# Substitutions in an antibody Fv directed at HsaB

The target was HsaB, the reductase subunit of a flavin-dependent monooxygenase from Actinomycetes.

Target sequence: MTATAAIDAARFRAVLGHFCTGVAVVTGHDGTSPVGFACQSFAALSLDPPLVLFCPAKTSGSWPVIERSGSFAVNVLSEEQQELSAVFGARGVDKFATVDWYAGPSGSPVLRGALTWLDCDVETVHEAGDHYVVIGRVRALGAESPDHGSPLLFYRGRYAATRPRTEVERLFSWPRPDDWL

Starting Fv, with the heavy and light chains each numbered sequentially: VH: QVQLQESGPGLVKPSETLSLTCTVSGGSLSEEDTYWGWIRQPPGKGLEWIGSIFFGAYINYNPSLKSRVTISVDTSKNQFSLKMNSMTAADTAVYYCARDYQLRSKGKGSNSYNAFDYWGQGTLVTVSS VL: QSALTQPPSVSGAPGQRVAISCTGSSANIGLGLTVHWYQQLPRTAPKLLIYGNKFRPSGVPDRFSGSQSGTSASLVITGLQPEDEADYFCQSYLFRTKLYVFGTGTKVTVL

A model of the two together, with the target as the first chain:
């Protein structure tokens, strides 16, 4: 009969931080101004139809704009874009003041220098605690990244990067499990 | 420096299909930040957007025309094409192709505005019985 | 069929000022109106004159200016010249429907 203690938020983040993620910037536009925020909750969801998801906080200043427009872009960041990620994670700043971007097919900003991007329609929104789960239908994709690009990673509360493969590692690859995307 | 040129028949019979091609020079249809569009203008009337292609592959259509319009691209020839089925007298118009280019207000990081900055000379298509 | 609405015509003597309005509905425009302006000389293709409400492309004289307030935009020609006699169209992009919309057009006559 141990009373179940509430899970401490700091411990929750520390344990979950062992699951390394990429870093994305989700962007939108309302016809007047661009918006965006840094996001680690991005995931591929479905091949047919092509679906992705991300989880904005209910307190997000950018999500209401994206919800009204019905469209967004996902910008997958490179390892050289750590400062850009920090800008899009900050509050109370003009996030687009120093950012080079162009409009994607929906009008949502595509950030130059990103490894790649997706342009999406908002398909479904679910409430889930203090966040939403947003399902997006992918309408357009950026080019595949050339060999020179490496991802920006987030691991245990810090930005991280991949390392160069050794000669042995380049010669061998592990098979992709059949039930992965 | 970018130039666009429409080509195709000037006369189409009612109920038949219009087929036009736009040849682009001085630029590339595969540029990741540029759209390429078809716009028409009935004689003495206003402009109507038909559809645009992005990144050599992604196409948006005017919903009012979508059921009978197809835009396609041939990136190896740097050309994009318009097909419009079931032509009627109301479709008589000058047909333009145009570049929808990203223009900036000041430096990078400011708003970006997509506007039609280069147009072809236009080709008159008459639908007559 | 809520298009961008313009007056059918305006006129002025050489040297005068003329203004052309472009009005959308809040239902179609949303929170604000961003327009581009095109000049179409007789029997020619349209030419971009103003973008983003007020910015001039290279080569457009500064006697052409634009502004926006609410659901309405305006193109102003000062120092009107005979070569300004043309049709003028506004154009916007509706983000929710992904639709490019042209205004109804205005003929400028130089008296």
């Amino acid at each position: 009969m141990t009373a179940t203690a509430a899970i401490d938020a700091a411990r929750f983040r520390a344990v979950l931080g062992h699951f390394c993620t990429g870093v994305a910037v989700v962007t939108g536009h309302d016809g007047t101004s661009p918006v965006g925020f840094a996001c680690q909750s991005f995931a591929a969801l479905s091949l047919d139809p092509p679906l992705v998801l991300f989880c904005p906080a209910k307190t997000s200043g950018s999500w209401p704009v994206i919800e009204r427009s019905g469209s967004f872009a996902v910008n997958v960041l490179s390892e050289e874009q750590q400062e850009l990620s920090a800008v899009f994670g900050a509050r109370g700043v003009d996030k687009f003041a120093t950012v080079d971007w162009y409009a994607g097919p929906s009008g949502s900003p595509v950030l130059r220098g990103a490894l790649t991007w997706l342009d999406c329609d908002v398909e479904t929104v679910h409430e889930a605690g203090d966040h939403y789960v947003v399902i997006g239908r992918v309408r357009a994709l950026g080019a595949e990244s050339p060999d020179h690009g490496s991802p920006l990673l987030f691991y245990r509360g810090r930005y991280a990067a991949t390392r160069p493969r050794t000669e042995v590692e380049r010669l061998f690859s592990w098979p992709r499990p059949d039930d992965w995307l | 420096q970018v130039q666009l040129q429409e080509s195709g028949p000037g006369l189409v019979k009612p109920s038949e299909t219009l087929s036009l091609t736009c040849t682009v020079s001085g630029g590339s249809l595969s540029e990741e930040d540029t759209y390429w569009g078809w716009i028409r203008q009935p004689p003495g009337k206003g402009l109507e957007w038909i559809g645009s292609i992005f990144f050599g592959a992604y196409i948006n259509y005017n919903p009012s025309l979508k059921s009978r319009v197809t835009i396609s691209v041939d990136t190896s020839k740097n050309q994009f094409s318009l097909k419009m089925n079931s032509m009627t007298a109301a479709d008589t118009a000058v047909y333009y192709c145009a570049r929808d280019y990203q223009l900036r207000s000041k430096g990078k990081g400011s708003n970006s505005y997509n506007a039609f900055d280069y147009w072809g000379q236009g080709t008159l298509v008459t639908v007559s019985s | 069929q809520s298009a961008l609405t313009q007056p059918p015509s305006v006129s002025g003597a050489p040297g005068q000022r003329v203004a052309i309005s472009c009005t959308g509905s809040s239902a179609n425009i949303g929170l604000g109106l961003t327009v581009h302006w095109y000049q179409q000389l007789p029997r020619t293709a349209p030419k971009l004159l103003i973008y983003g409400n007020k910015f001039r492309p290279s080569g457009v004289p500064d006697r052409f200016s634009g502004s926006q307030s609410g659901t309405s935009a305006s193109l102003v020609i000062t120092g009107l010249q005979p070569e300004d006699e043309a049709d003028y169209f506004c154009q916007s992009y509706l983000f929710r429907t992904k639709l490019y919309v042209f205004g109804t057009g205005t003929k400028v006559t130089v008296l």

All structures here were modeled, so every effect on binding is a prediction rather than a measurement.

## Step 1. Heavy R104S and heavy G109L

With heavy R104S and G109L, both in CDR-H3, the Fv scored far below the starting design. Heavy R104 had formed a salt bridge with target D100 and a hydrogen bond to the backbone of target W101, despite lying near the like charge of target R112. Heavy G109 had shared a backbone hydrogen bond with target V99.

The variant could not be placed reliably on HsaB, so its contacts were unknown. Serine lacks arginine's charge and reach, and leucine restricts a backbone more than glycine does, so either substitution could have been responsible. Neither was kept.

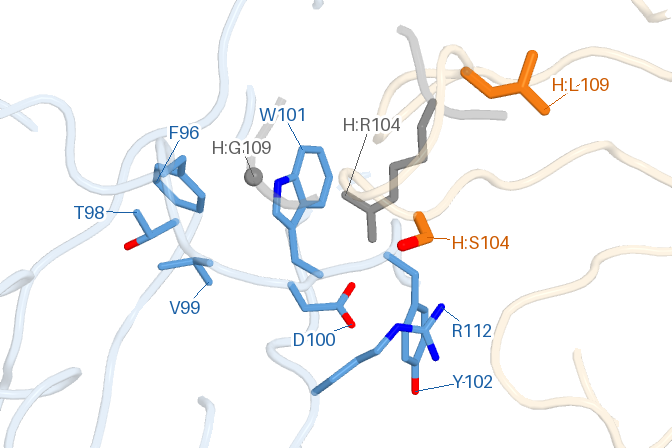
Heavy R104S and G109L are laid onto the earlier pose near target V99, D100, W101 and R112, with old side chains gray, new ones orange and target residues blue. Dashes in these pictures mark polar contacts in a single prediction; the text follows the consensus of the predictions, so the two can differ.

## Step 2. Heavy Q102N and heavy S110K

The CDR-H3 pair heavy Q102N and S110K scored above the starting design. The shorter amide at heavy 102 still rested against target Y102 but lost its hydrogen bond to the backbone of target A103. Heavy S110 had bonded through its backbone to target W101, whereas the lysine only grazed target F96, A97 and W101.

Elsewhere, light G32 gained a backbone hydrogen bond with target D30, while heavy K108 and G109 lost their contacts with target D100 and V99. This mixed exchange did not readily explain the gain. Both substitutions were carried forward.

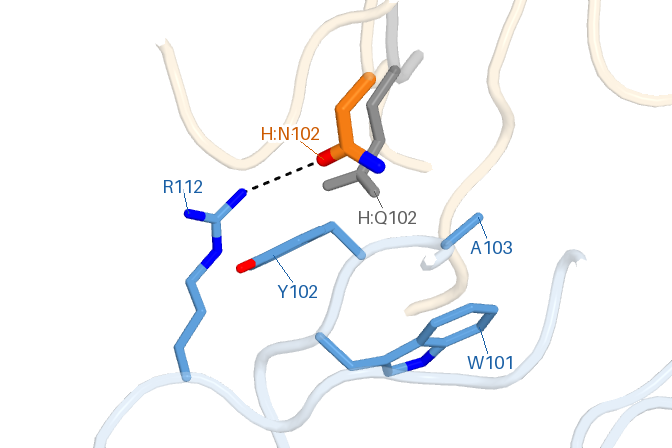
Heavy Q102N is shown with target W101, Y102, A103 and R112.

## Step 3. Heavy Y35F and heavy N114V

Adding heavy Y35F in CDR-H1 and heavy N114V in CDR-H3 gave a variant that scored far above the best design so far. The tyrosine had hydrogen-bonded to the backbone of target A103 and G104 and lain against P105. Phenylalanine, lacking the hydroxyl, packed against target G104 and P105. Heavy 114 only brushed target A103, before and after.

Heavy N102 now packed against target A103 and bonded to its backbone, and heavy F54 reached target G104, although heavy D33 lost its packing against target R112. Less polar side chains may have suited this stretch of small target residues, but neither substitution was tested alone. Both were kept.

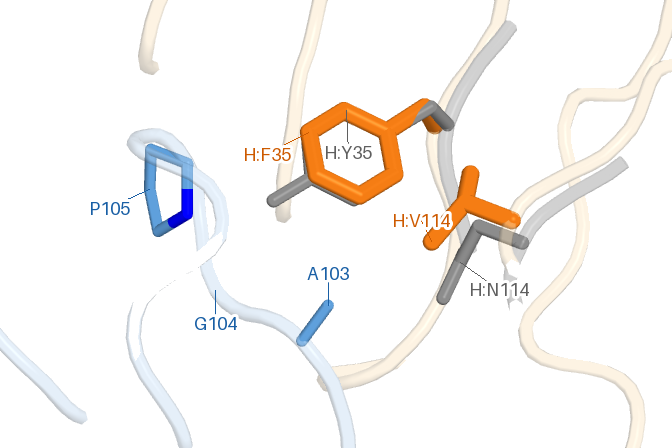
Heavy Y35F and N114V are shown beside target A103, G104 and P105.

## Step 4. Light G32R

Light G32R, in CDR-L1, scored about level with the best design so far. Glycine had made only glancing contact with target T32, while arginine packed against it and added a hydrogen bond through its own backbone. The extra contact brought no predicted advantage, and glycine stayed.

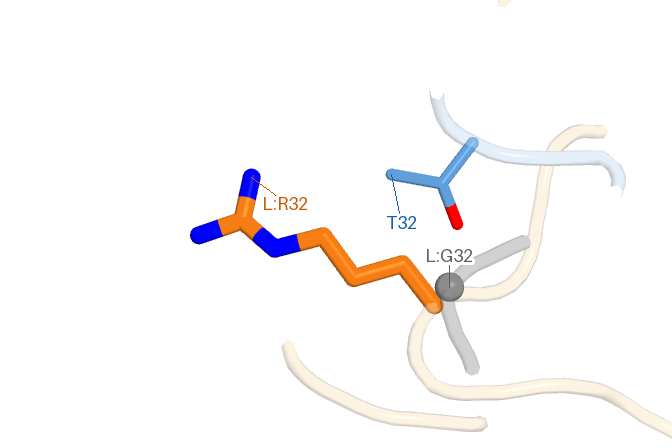
Light G32R is shown next to target T32.

## Step 5. Heavy F54H and light F95T

Together, heavy F54H in CDR-H2 and light F95T in CDR-L3 scored far below the best design so far. Heavy F54 had covered target G104, P105 and W117, and light F95 had lain against target H29, G31 and G107.

Modeling gave no trustworthy arrangement of the new complex. A more polar histidine and a much smaller threonine plausibly weakened the packing at these patches, though their shares of the loss could not be separated. Both phenylalanines remained.

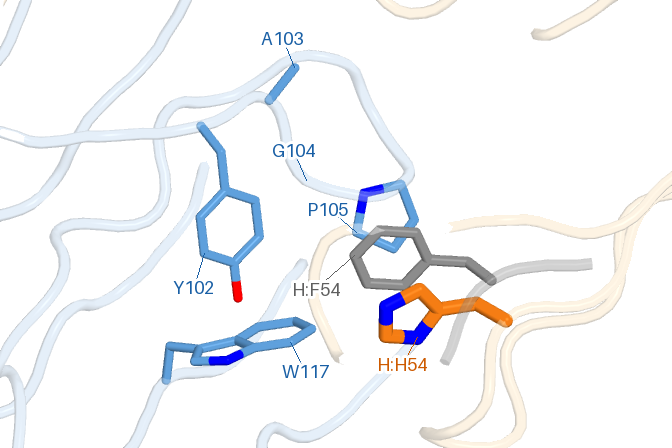
Heavy F54H is shown with target G104, P105 and W117.

## Step 6. Light L31Y

The CDR-L1 substitution light L31Y scored on a par with the best design so far. Leucine had skimmed target D30, and tyrosine leaned on target R68 instead. Neither contact appeared decisive, and the substitution was dropped.

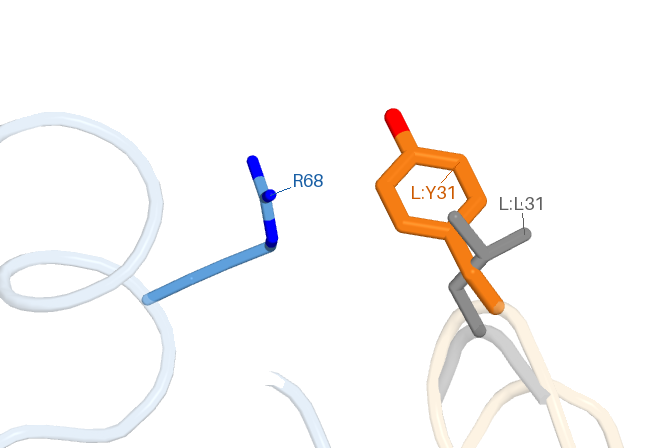
Light L31Y is shown beside target R68.

## Step 7. Heavy N102Q

Heavy N102Q, which restored the original CDR-H3 residue, scored about the same as the best design so far. Both amides packed against target Y102 and A103 and bonded to the A103 backbone, although with glutamine heavy F54 lost contact with target G104.

This equivalence hinted that heavy S110K had mattered more in step 2, but the surroundings had changed since then. Asparagine was retained.

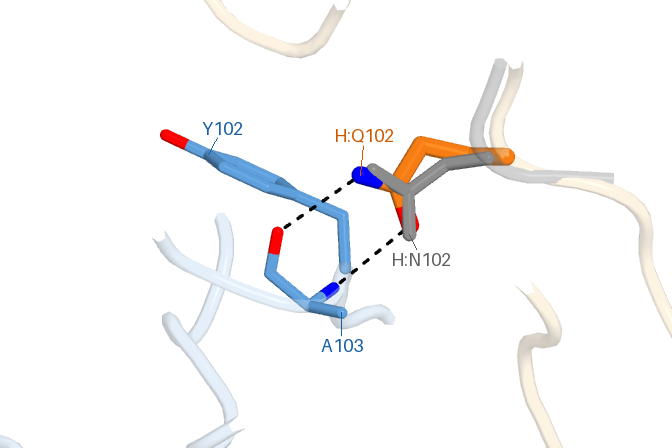
Heavy N102Q is shown with target Y102 and A103.

## Step 8. Heavy D100L

With heavy D100L in CDR-H3, the Fv scored above the best design so far. Neither residue made lasting contact with HsaB, and the only contact gained was between light F95 and target D30.

Replacing a charge with a hydrophobic side chain might have settled the loop or its packing within the Fv, but the contacts did not establish a cause. The leucine was carried forward.

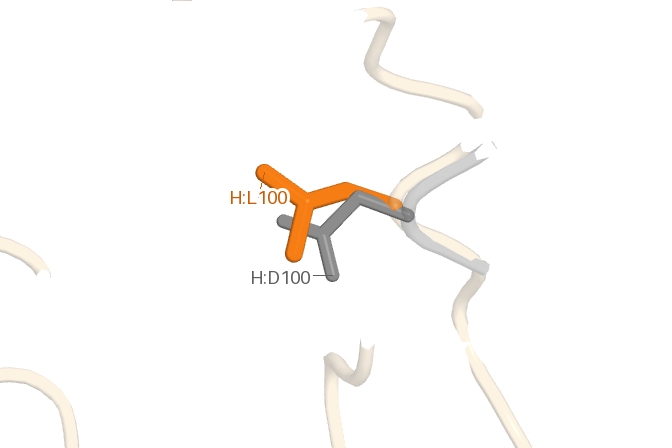
Heavy D100L is shown with no target residue near enough to draw.

## Step 9. Heavy F35L and light F95W

Combining heavy F35L in CDR-H1 with light F95W in CDR-L3 produced a variant that scored below the best design so far. Leucine still met target P105 but no longer G104, while tryptophan kept the phenylalanine's contacts with target H29, D30, G31 and G107.

Other contacts shifted. Heavy F54 traded target G104 for A140, heavy E32 traded packing against target Y102 for a bond to the A143 backbone, heavy F55 left target G142, and heavy Y58 reached target R139. Poorer coverage of target G104 was a plausible cause, though the bulkier tryptophan could also have contributed. The pair was discarded.

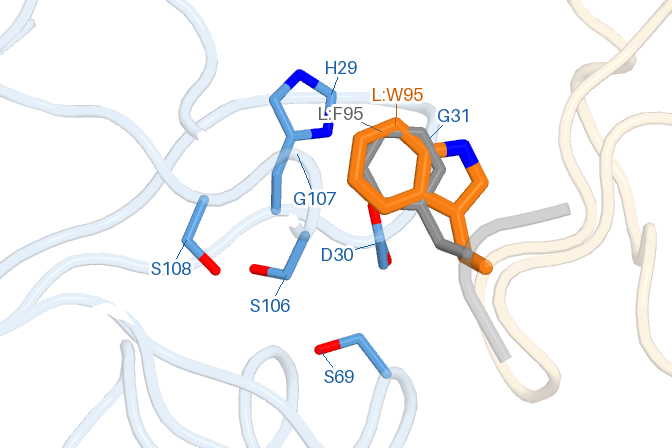
Light F95W is shown among target H29, D30, G31 and G107.

## Step 10. Heavy I59P

Heavy I59P, in CDR-H2, scored roughly even with the best design so far. Neither residue engaged the target consistently, and the loop apparently tolerated proline's constrained backbone. Isoleucine stayed.

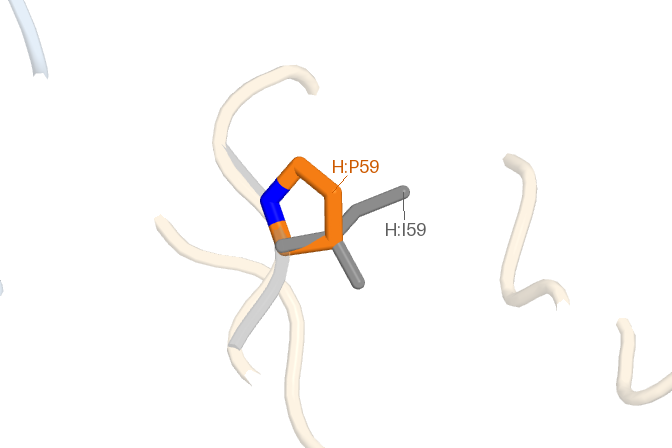
Heavy I59P is shown without target residues, as none lay close enough.

## Step 11. Light K98R

In CDR-L3, light K98R scored neither clearly above nor clearly below the best design so far. Lysine had hydrogen-bonded to target S71 and the S69 backbone and packed against S106. Arginine kept the S106 contact and replaced those bonds with salt bridges to target D119 and D121, but also pressed against the positively charged target R139.

Heavy E32 exchanged its hydrogen bond to target W117 for a salt bridge with target R112. Heavy Y58 gained target P105 and R139, while heavy F55 lost target G142 and A143. Repulsion and lost contacts may have offset the new salt bridges, and lysine was retained.

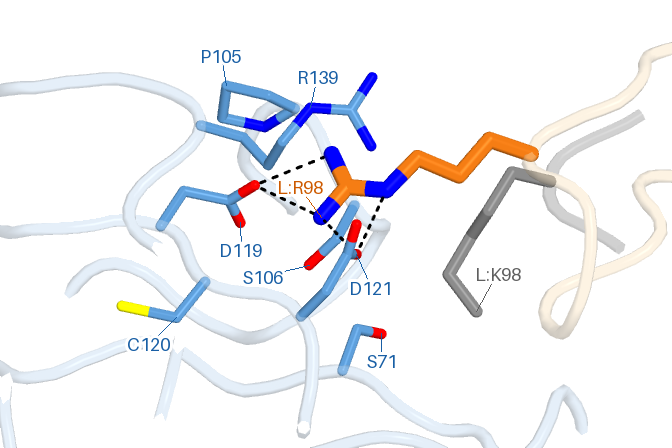
Light K98R is shown with target S71, S106, D119, D121 and R139.

## Step 12. Light F95R

The Fv carrying light F95R scored about level with the best design so far. Like the ring it replaced, arginine packed against target H29 and G31. It gave up packing against target D30 and G107 but hydrogen-bonded to H29 and the G107 backbone.

Gains elsewhere, including a bond from the light G30 backbone to target R68, came with lost bonds to target W117 and S71. Arginine's long chain and flat end seemed able to stand in for a ring, but it was not adopted.

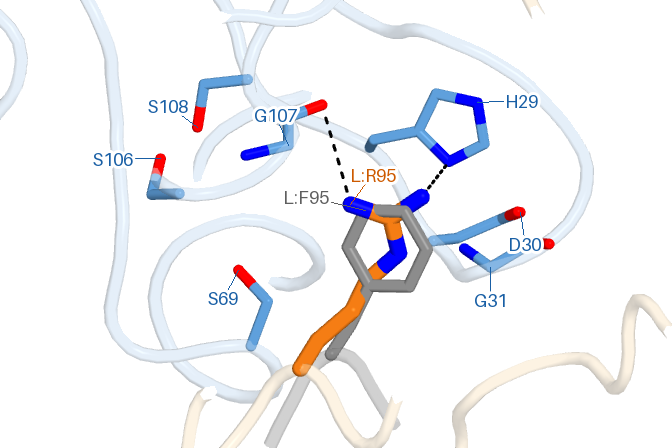
Light F95R is shown near target H29, D30, G31 and G107.

## Step 13. Heavy N102W

Heavy N102W scored far below the best design so far. Tryptophan still lay against target Y102 but lost both the packing and the backbone hydrogen bond at target A103. Heavy F35 also left target G104, and heavy E32 and K110 lost their bonds to target W117 and W101, respectively.

Since both asparagine and glutamine had fitted here, the large indole probably crowded the site and displaced its neighbors. It was rejected.

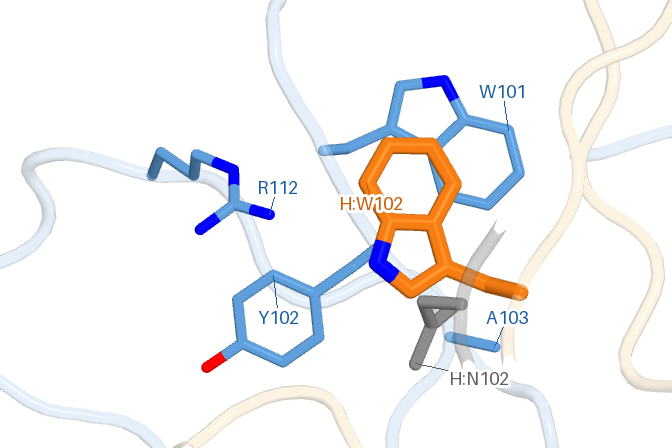
Heavy N102W is shown beside target W101, Y102, A103 and R112.

## Step 14. Light G30D and light F95Y

Light G30D in CDR-L1, paired with light F95Y in CDR-L3, scored much the same as the best design so far. Glycine had made no stable target contact, and aspartate scarcely reached target R68. Tyrosine kept the packing against target H29, G31 and G107, lost target D30 and added a hydrogen bond to H29.

Heavy K110 gained packing against target A97 and a salt bridge with target D100, and light G32 bonded to the target D30 backbone. These additions yielded no clear predicted benefit, so neither substitution was kept.

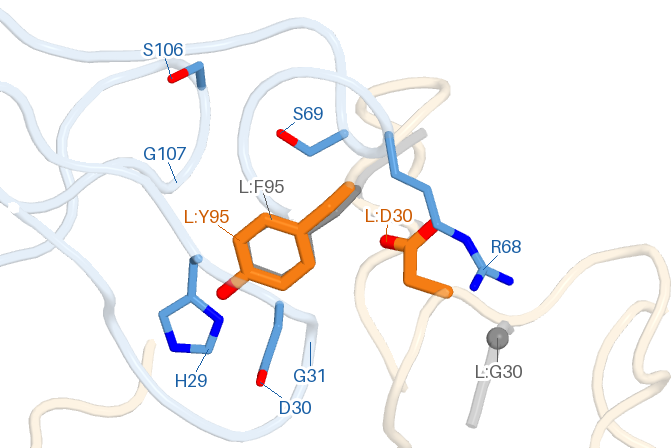
Light G30D and F95Y are shown with target H29, G31, R68 and G107.

## The resulting design

The best design overall came from step 8 and scored far above the start, with a confidently modeled interface. It carried heavy Y35F, D100L, Q102N, S110K and N114V, and its light chain was unchanged.

Final sequence: VH: QVQLQESGPGLVKPSETLSLTCTVSGGSLSEEDTFWGWIRQPPGKGLEWIGSIFFGAYINYNPSLKSRVTISVDTSKNQFSLKMNSMTAADTAVYYCARLYNLRSKGKGKNSYVAFDYWGQGTLVTVSS VL: QSALTQPPSVSGAPGQRVAISCTGSSANIGLGLTVHWYQQLPRTAPKLLIYGNKFRPSGVPDRFSGSQSGTSASLVITGLQPEDEADYFCQSYLFRTKLYVFGTGTKVTVL

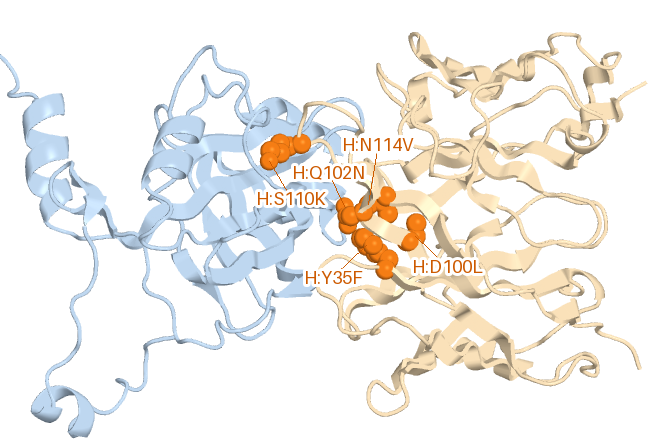
The whole final complex is shown with HsaB pale blue, the Fv pale orange and side chains that differ from the start as orange spheres.

## What HsaB wanted from a binder

The predictions favored aromatic packing over target G104, P105 and W117, supplied by heavy F35 and F54, beside an amide at heavy 102 that could bond to the target A103 backbone. Heavy R104 offered a long positive side chain to target D100, although it, like heavy F54, was only replaced as part of a pair. Acidic heavy E32 and D33 near target Y102, and aromatic heavy F55 and Y58 along target A140 to A143, extended the interface but were never varied.

On the light chain, the models accepted a large, flat-ended side chain at position 95, whether phenylalanine, tyrosine or arginine, and either lysine or arginine at 98. Away from direct contact, they preferred leucine to aspartate at heavy 100.

The predictions argued against tryptophan at heavy 102, against replacing heavy R104 and G109 together with serine and leucine, and against the pairs that removed phenylalanine from heavy 35 or 54 while changing light 95. Extra contacts from CDR-L1 were not enough to improve predicted binding.